The target was an S-adenosyl-L-methionine-dependent methyltransferase from Mesangiospermae.

Target sequence: MTSSAVVRATMGGDDDPLAAAINRASLRLQETLAPEPLFHDPYAGCFVDSQVQKKMNQDPLPTTSTSHYCLATKFIDDKLFSVVNHIDGVRQIVLLTDGMETRHYRLKWPNSSIIFDVSPERIFRTAAQNLRGVGAKIPKSCLLVHVPSESSDLQEILCRKGFNGNRPSIWALQGLPMMTLASFIDVLVTVSSLATKGCFFVGELPAWLAETEVVIKGLEQPDTRRWIDKLFLSNGFRVDMISYDEVAKDVCRNPPSGDCTHILFVAEQLRLSDVQMESWRREFQRVEEEGDEEGFEEL

Starting minibinder sequence: MSDEEKFDALVEKGEKLRKKRRRLEREGKLTPELEKKFDEKLIKIEARMFYYLMKEHGFDMMNTLIRTDERFHSD

The predicted pose of the binder on its target:
């Protein structure tokens, strides 16, 4: 029996959200103990059984080994950092997560950042006690606000707890449990409805969601790229699907073994200027009159 | 080609362009001139993808989803 096989089997949220959250924390700890880690999570160990930790210390990961989850975690960490440091006015961060999130404590946030942790309340409460026990503290210049993911009206609670849709934001999705196509659509509608001044949305979602779009006879099987583009564009987002192999190459790691169970994405709310809007209308007319043939091959 | 097939072809073209842009950026070869050319092509691809989406659902989607909010117009 190997601990790495058990940890991989629980990626992406399953029937036991607590066990899945612990397994993700174990992956972050295992990465942290690697010789050249992608990220450093000094808090993940507070969620991991002491015997599992001893085994990790005795048999650390090779430098070139990693999981899809850790690649996504690195990519999301980097996108969060880039947005809050290089795009003016992004000080609202919404983390849609499993309740054992450590980014609030381990990432460096600009002054006046407010971080909304949307996750299962029971997991978050227990995790918060563990984190407090190892000295994790949010900087005085920042706020951490928990929002129960079980809430019947996530939009209303976020607003009541200080989310301001008239200010830009970044949203990150990783590990939110019990994801169905319906619940993801509800999340996407919530994000698009709240972020009237624009937002960025980065994350990973279960790949099988693309395959639940099967309807009565007459529909083709979903193409993952088509599915995600159509879903996001229908809700006012542009989206880019990011290859885990590309991320691995960028961070000098071997591609992870095994089937990838998630789709990594970066999205941005569409906010067209009057000039861009007119350019789109001209393109609509051109397509209607001339069809789709063009020279896209210059590059 | 059906509208669905045209949408799929646009999705594929956009993905290829974005992958190439990311590669050039990583290699330090993405000049401002090339970045502008990528942006111009991608904006057209996005517009055409949205055209087929609106054709499926109706043109009123554009006024509610992607237009800058009319509350910013002075009146």

All structures and effects on binding were computed from a model's assessment of the interface, not measured.

In the first trial, K19->A in binder helix 1 left predicted affinity about the same. Neither side chain made a steady contact with the target, and the starting design was retained.

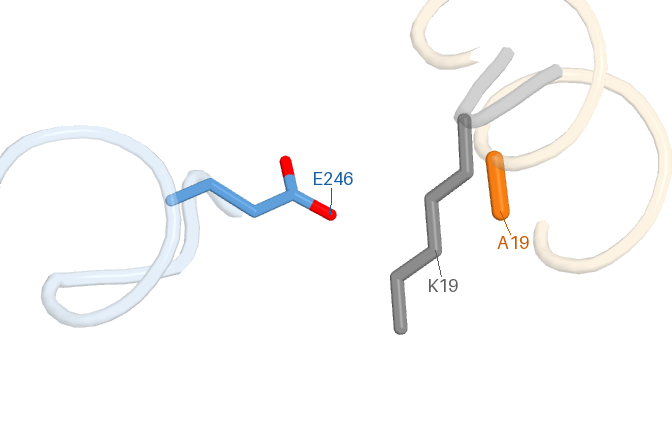
K19->A beside target E246, with the old side chain in gray, the new one in orange and the target in blue. Here and below, any dashes link polar atoms that lie close in one sampled model; the text follows the consensus of the predictions, so the two can differ.

E15->D, also in helix 1, was predicted to improve binding. The glutamate had rested against target R225, and the shorter aspartate added a salt bridge to it. That pairing probably outweighed the like charge of nearby target D240. The change was carried forward.

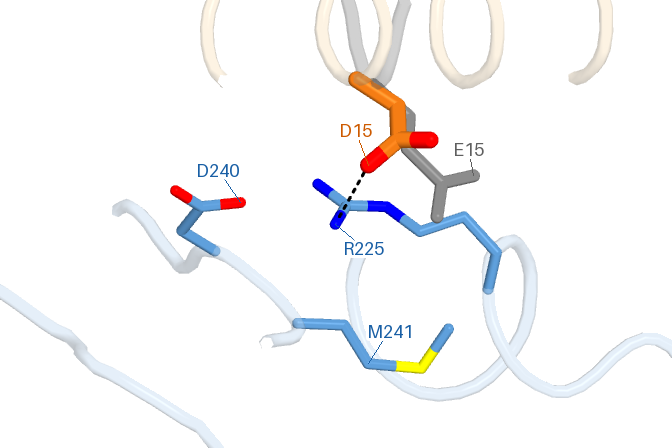
E15->D with target R225, D240 and M241.

Combining R26->K (helix 1), I43->F (helix 2) and I66->Y (helix 3) increased predicted affinity. K26 preserved the salt bridges to target E246 and D250. Where I43 had only grazed the target, the larger aromatic ring packed against Q276, S279 and W280. Y66 exchanged contacts with target L270, L272 and W280 for M277. No single change could be credited, and all three entered the best design so far.

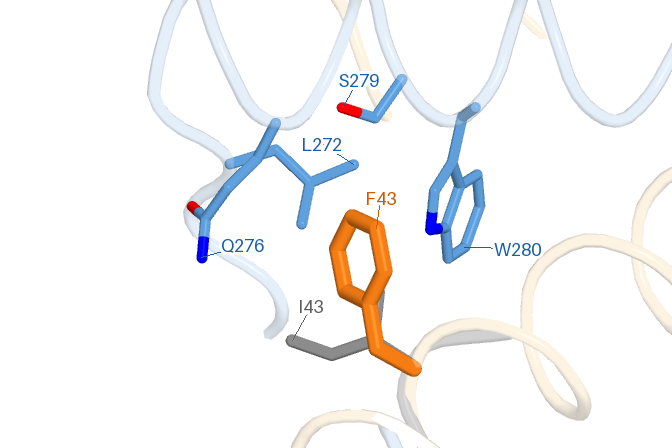
I43->F with target L272, Q276, S279 and W280.

K6->R and D15->E (helix 1) with F59->P (helix 3) had little effect on predicted binding and were not kept. R6 loosened a contact with target D292, and position 59 stayed off the interface. This time E15 did form the salt bridge to target R225, suggesting that the pairing mattered more than side-chain length.

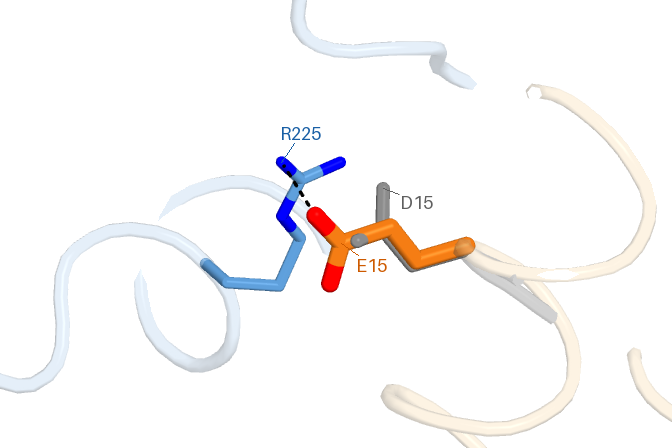
D15->E with target R225.

R18->E (helix 1), together with R67->Y and F72->W in the binder's terminal loop, was predicted to impair binding severely. R18 had lain against target D240, and R67 had hydrogen-bonded to target S192. The variant could not be placed reliably and was discarded. Repulsion between E18 and target D240 was one possible cause.

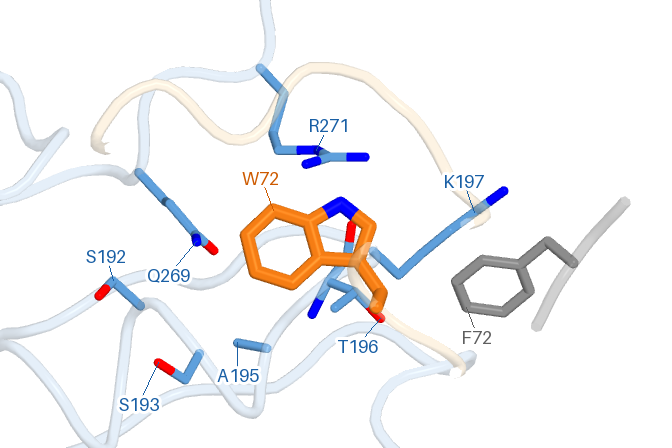
F72->W, overlaid on the earlier design's pose, with target S192, S193, A195, T196, K197, Q269 and R271.

With K13->R (helix 1), F43->Q (helix 2) and R71->S (loop), predicted affinity held steady. R13 still touched target F296, and S71 gave up only marginal contacts. Q43 lost target S279 but stayed against Q276 and W280 and hydrogen-bonded to the latter, perhaps compensating for the missing ring. None was adopted.

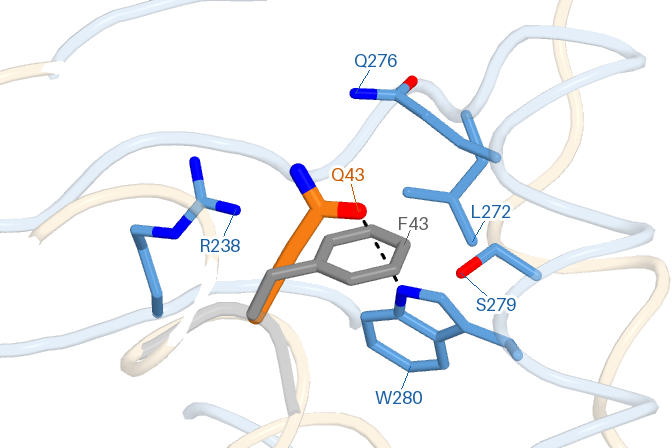
F43->Q with target R238, L272, Q276, S279 and W280.

L10->K (helix 1) with F43->V and F50->I (helix 2) sharply decreased predicted affinity. K10 gained a salt bridge to target D292, and I50 still met target L233, W280 and F284, but V43 reached only W280. Binder K13, K41 and K44 also lost contacts. Shrinking two aromatic side chains around target W280 may have been costly, although the trial did not isolate this. The set was rejected.

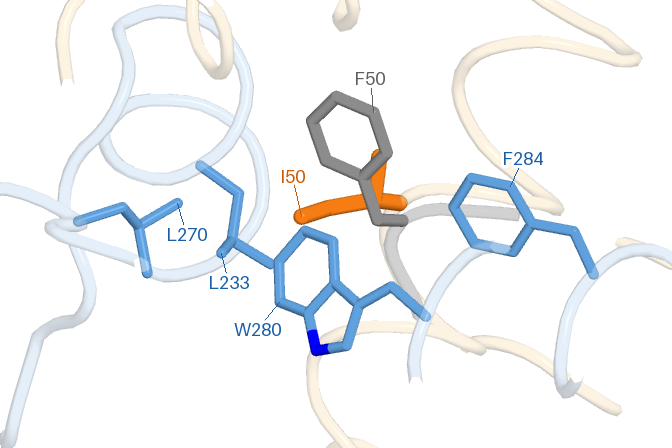
F50->I with target L233, L270, W280 and F284.

F7->Y in helix 1 was predicted to diminish binding and was dropped. The phenylalanine had packed against target R226 and K230. Tyrosine hydrogen-bonded to the K230 backbone but left R226, while binder E4 lost its salt bridge to R226 and binder M49 its contact with target D229. Accommodating the hydroxyl apparently disturbed the surrounding interface.

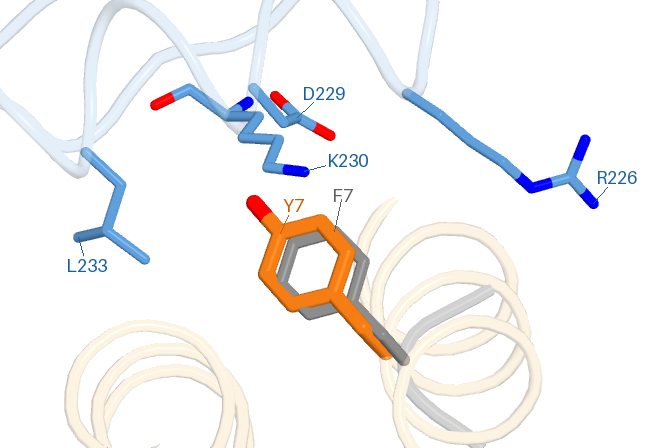
F7->Y with target R226, D229, K230 and L233.

F50->V in helix 2 left predicted binding essentially unchanged. Valine retained target W280 but no longer reached L233 or F284. New contacts may have offset this, as binder D60 formed a salt bridge with target R281, and binder M62 settled against W280 and R281. The best design so far kept F50.

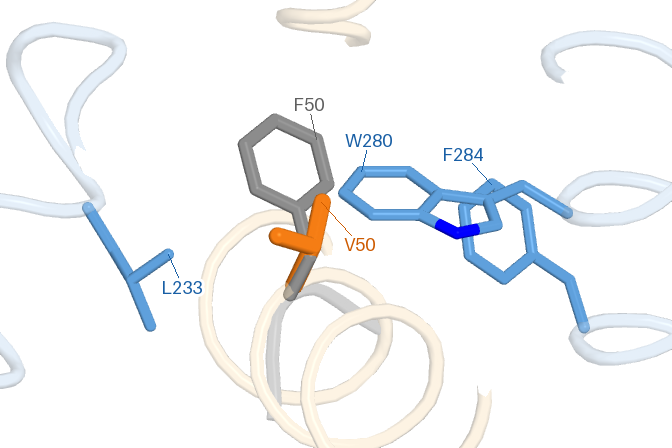
F50->V with target L233, W280 and F284.

A trial of K44->Y (helix 2) with R67->K and F72->H (loop) made no clear difference to predicted affinity. Y44 kept target E283 but lost F296, K67 lost the hydrogen bond to target S192, and position 72 remained without a steady partner. The lost contacts therefore seemed dispensable. The changes were set aside.

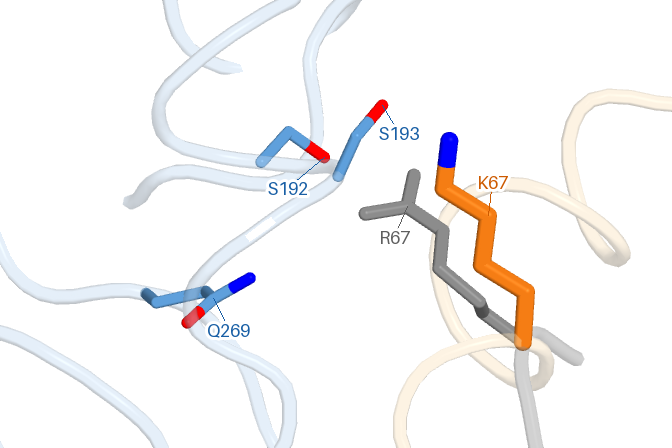
R67->K with target S192, S193 and Q269.

After V11->A and R22->E (helix 1) and L65->V (helix 3), predicted affinity decreased. A11 surrendered most of the packing against target R225 and D229. E22 lost the salt bridges to target D240 and E246, as expected for a charge reversal beside acidic residues. V65 lost target M277 and W280 but gained G236 and a backbone hydrogen bond with L272. Any of these losses could have contributed, and the variant was not retained.

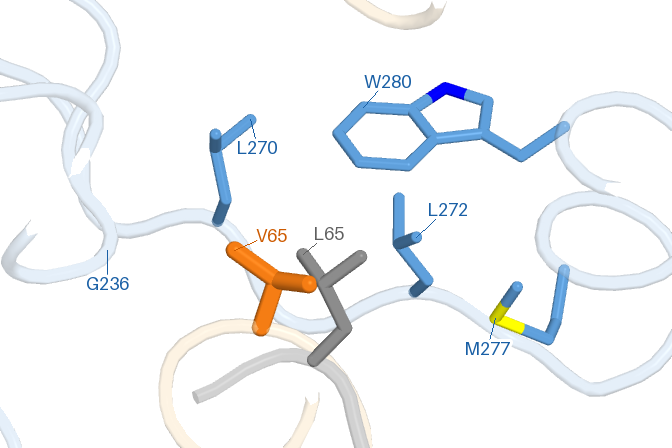
L65->V with target G236, L270, L272, M277 and W280.

K19->R and R22->K (helix 1) with I45->P (helix 2) were predicted to impair binding greatly. Position 19 still had no steady partner, K22 lost the arginine's salt bridges, and P45 lost target F296. The binder shifted, and its K26 no longer paired with target E246. Proline lacks the backbone amide hydrogen that a helix needs and may have distorted helix 2, though the losses at position 22 could also have mattered. All three were discarded.

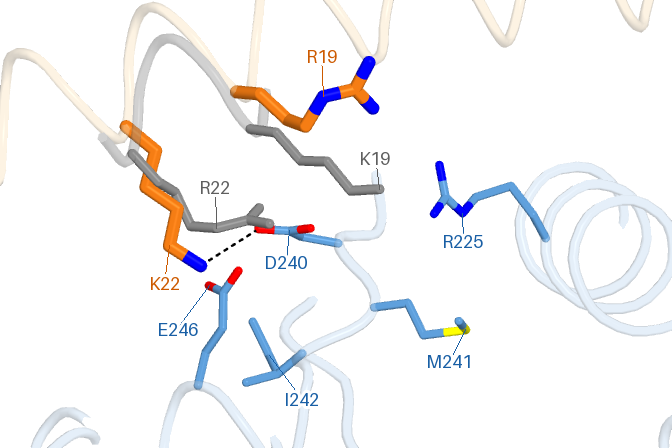
R22->K and K19->R with target R225, D240, M241, I242 and E246.

T68->V in the terminal loop was predicted to diminish binding. Threonine had no steady target contact, whereas valine packed against target R271, so the contacts did not explain the result. T68 was kept.

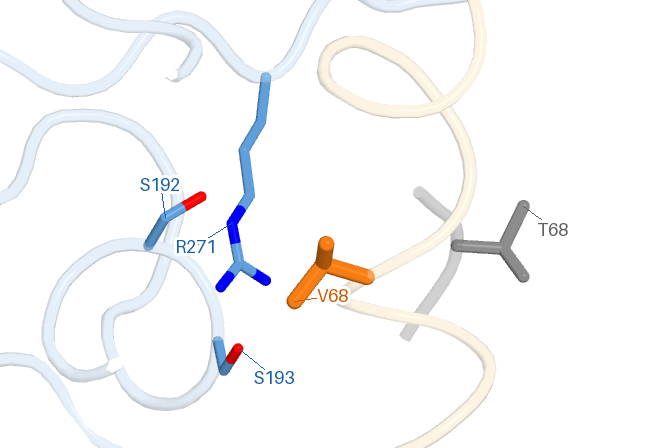
T68->V, with the old binder overlaid on the new pose, beside target S192, S193 and R271.

K41->Q in helix 2 gave about the same predicted affinity and was not adopted. Like lysine, glutamine hydrogen-bonded to the backbone of target E297 and touched L299, suggesting that this position did not need a positive charge.

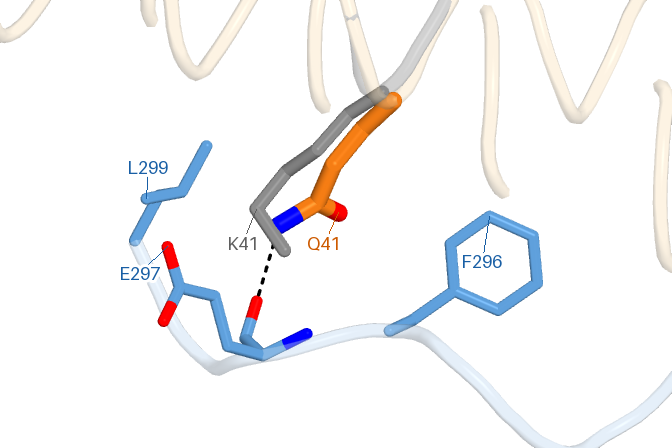
K41->Q with target F296, E297 and L299.

The best design overall carried E15->D, R26->K, I43->F and I66->Y. It was predicted to bind far better than the starting design, and its interface was modelled with confidence.

Final sequence: MSDEEKFDALVEKGDKLRKKRRRLEKEGKLTPELEKKFDEKLFKIEARMFYYLMKEHGFDMMNTLYRTDERFHSD

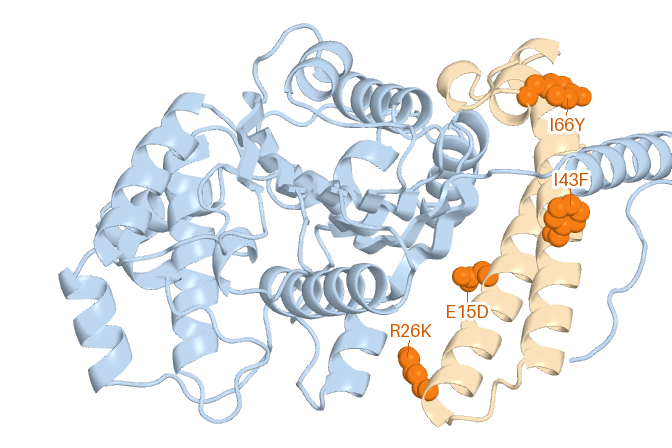
The final complex, with the target in pale blue, the binder in pale orange and the side chains that differ from the start as orange spheres.

Overall, the predictions favored a nonpolar core flanked by complementary charges. Binder F43, A47, M49, F50, Y51, L53, M54, M62 and L65 covered the target surface around L233, W280 and F284, although most of these positions were never varied. Position 43 appeared to suit a side chain long enough to reach target Q276 and W280, such as phenylalanine or glutamine, while position 50 tolerated valine as a lone change. In helix 1, the predictions favored phenylalanine at position 7 and an acid at 15 paired with target R225. Less directly, they supported valine at 11 and basic residues at 18, 22 and 26 facing target D240, E246 and D250.

The predictions disfavored tyrosine at binder position 7 and valine at 68. On the weaker evidence of combined changes, they also argued against placing acids opposite the target's acidic patch, shrinking positions 43 and 50 together, and putting proline within helix 2.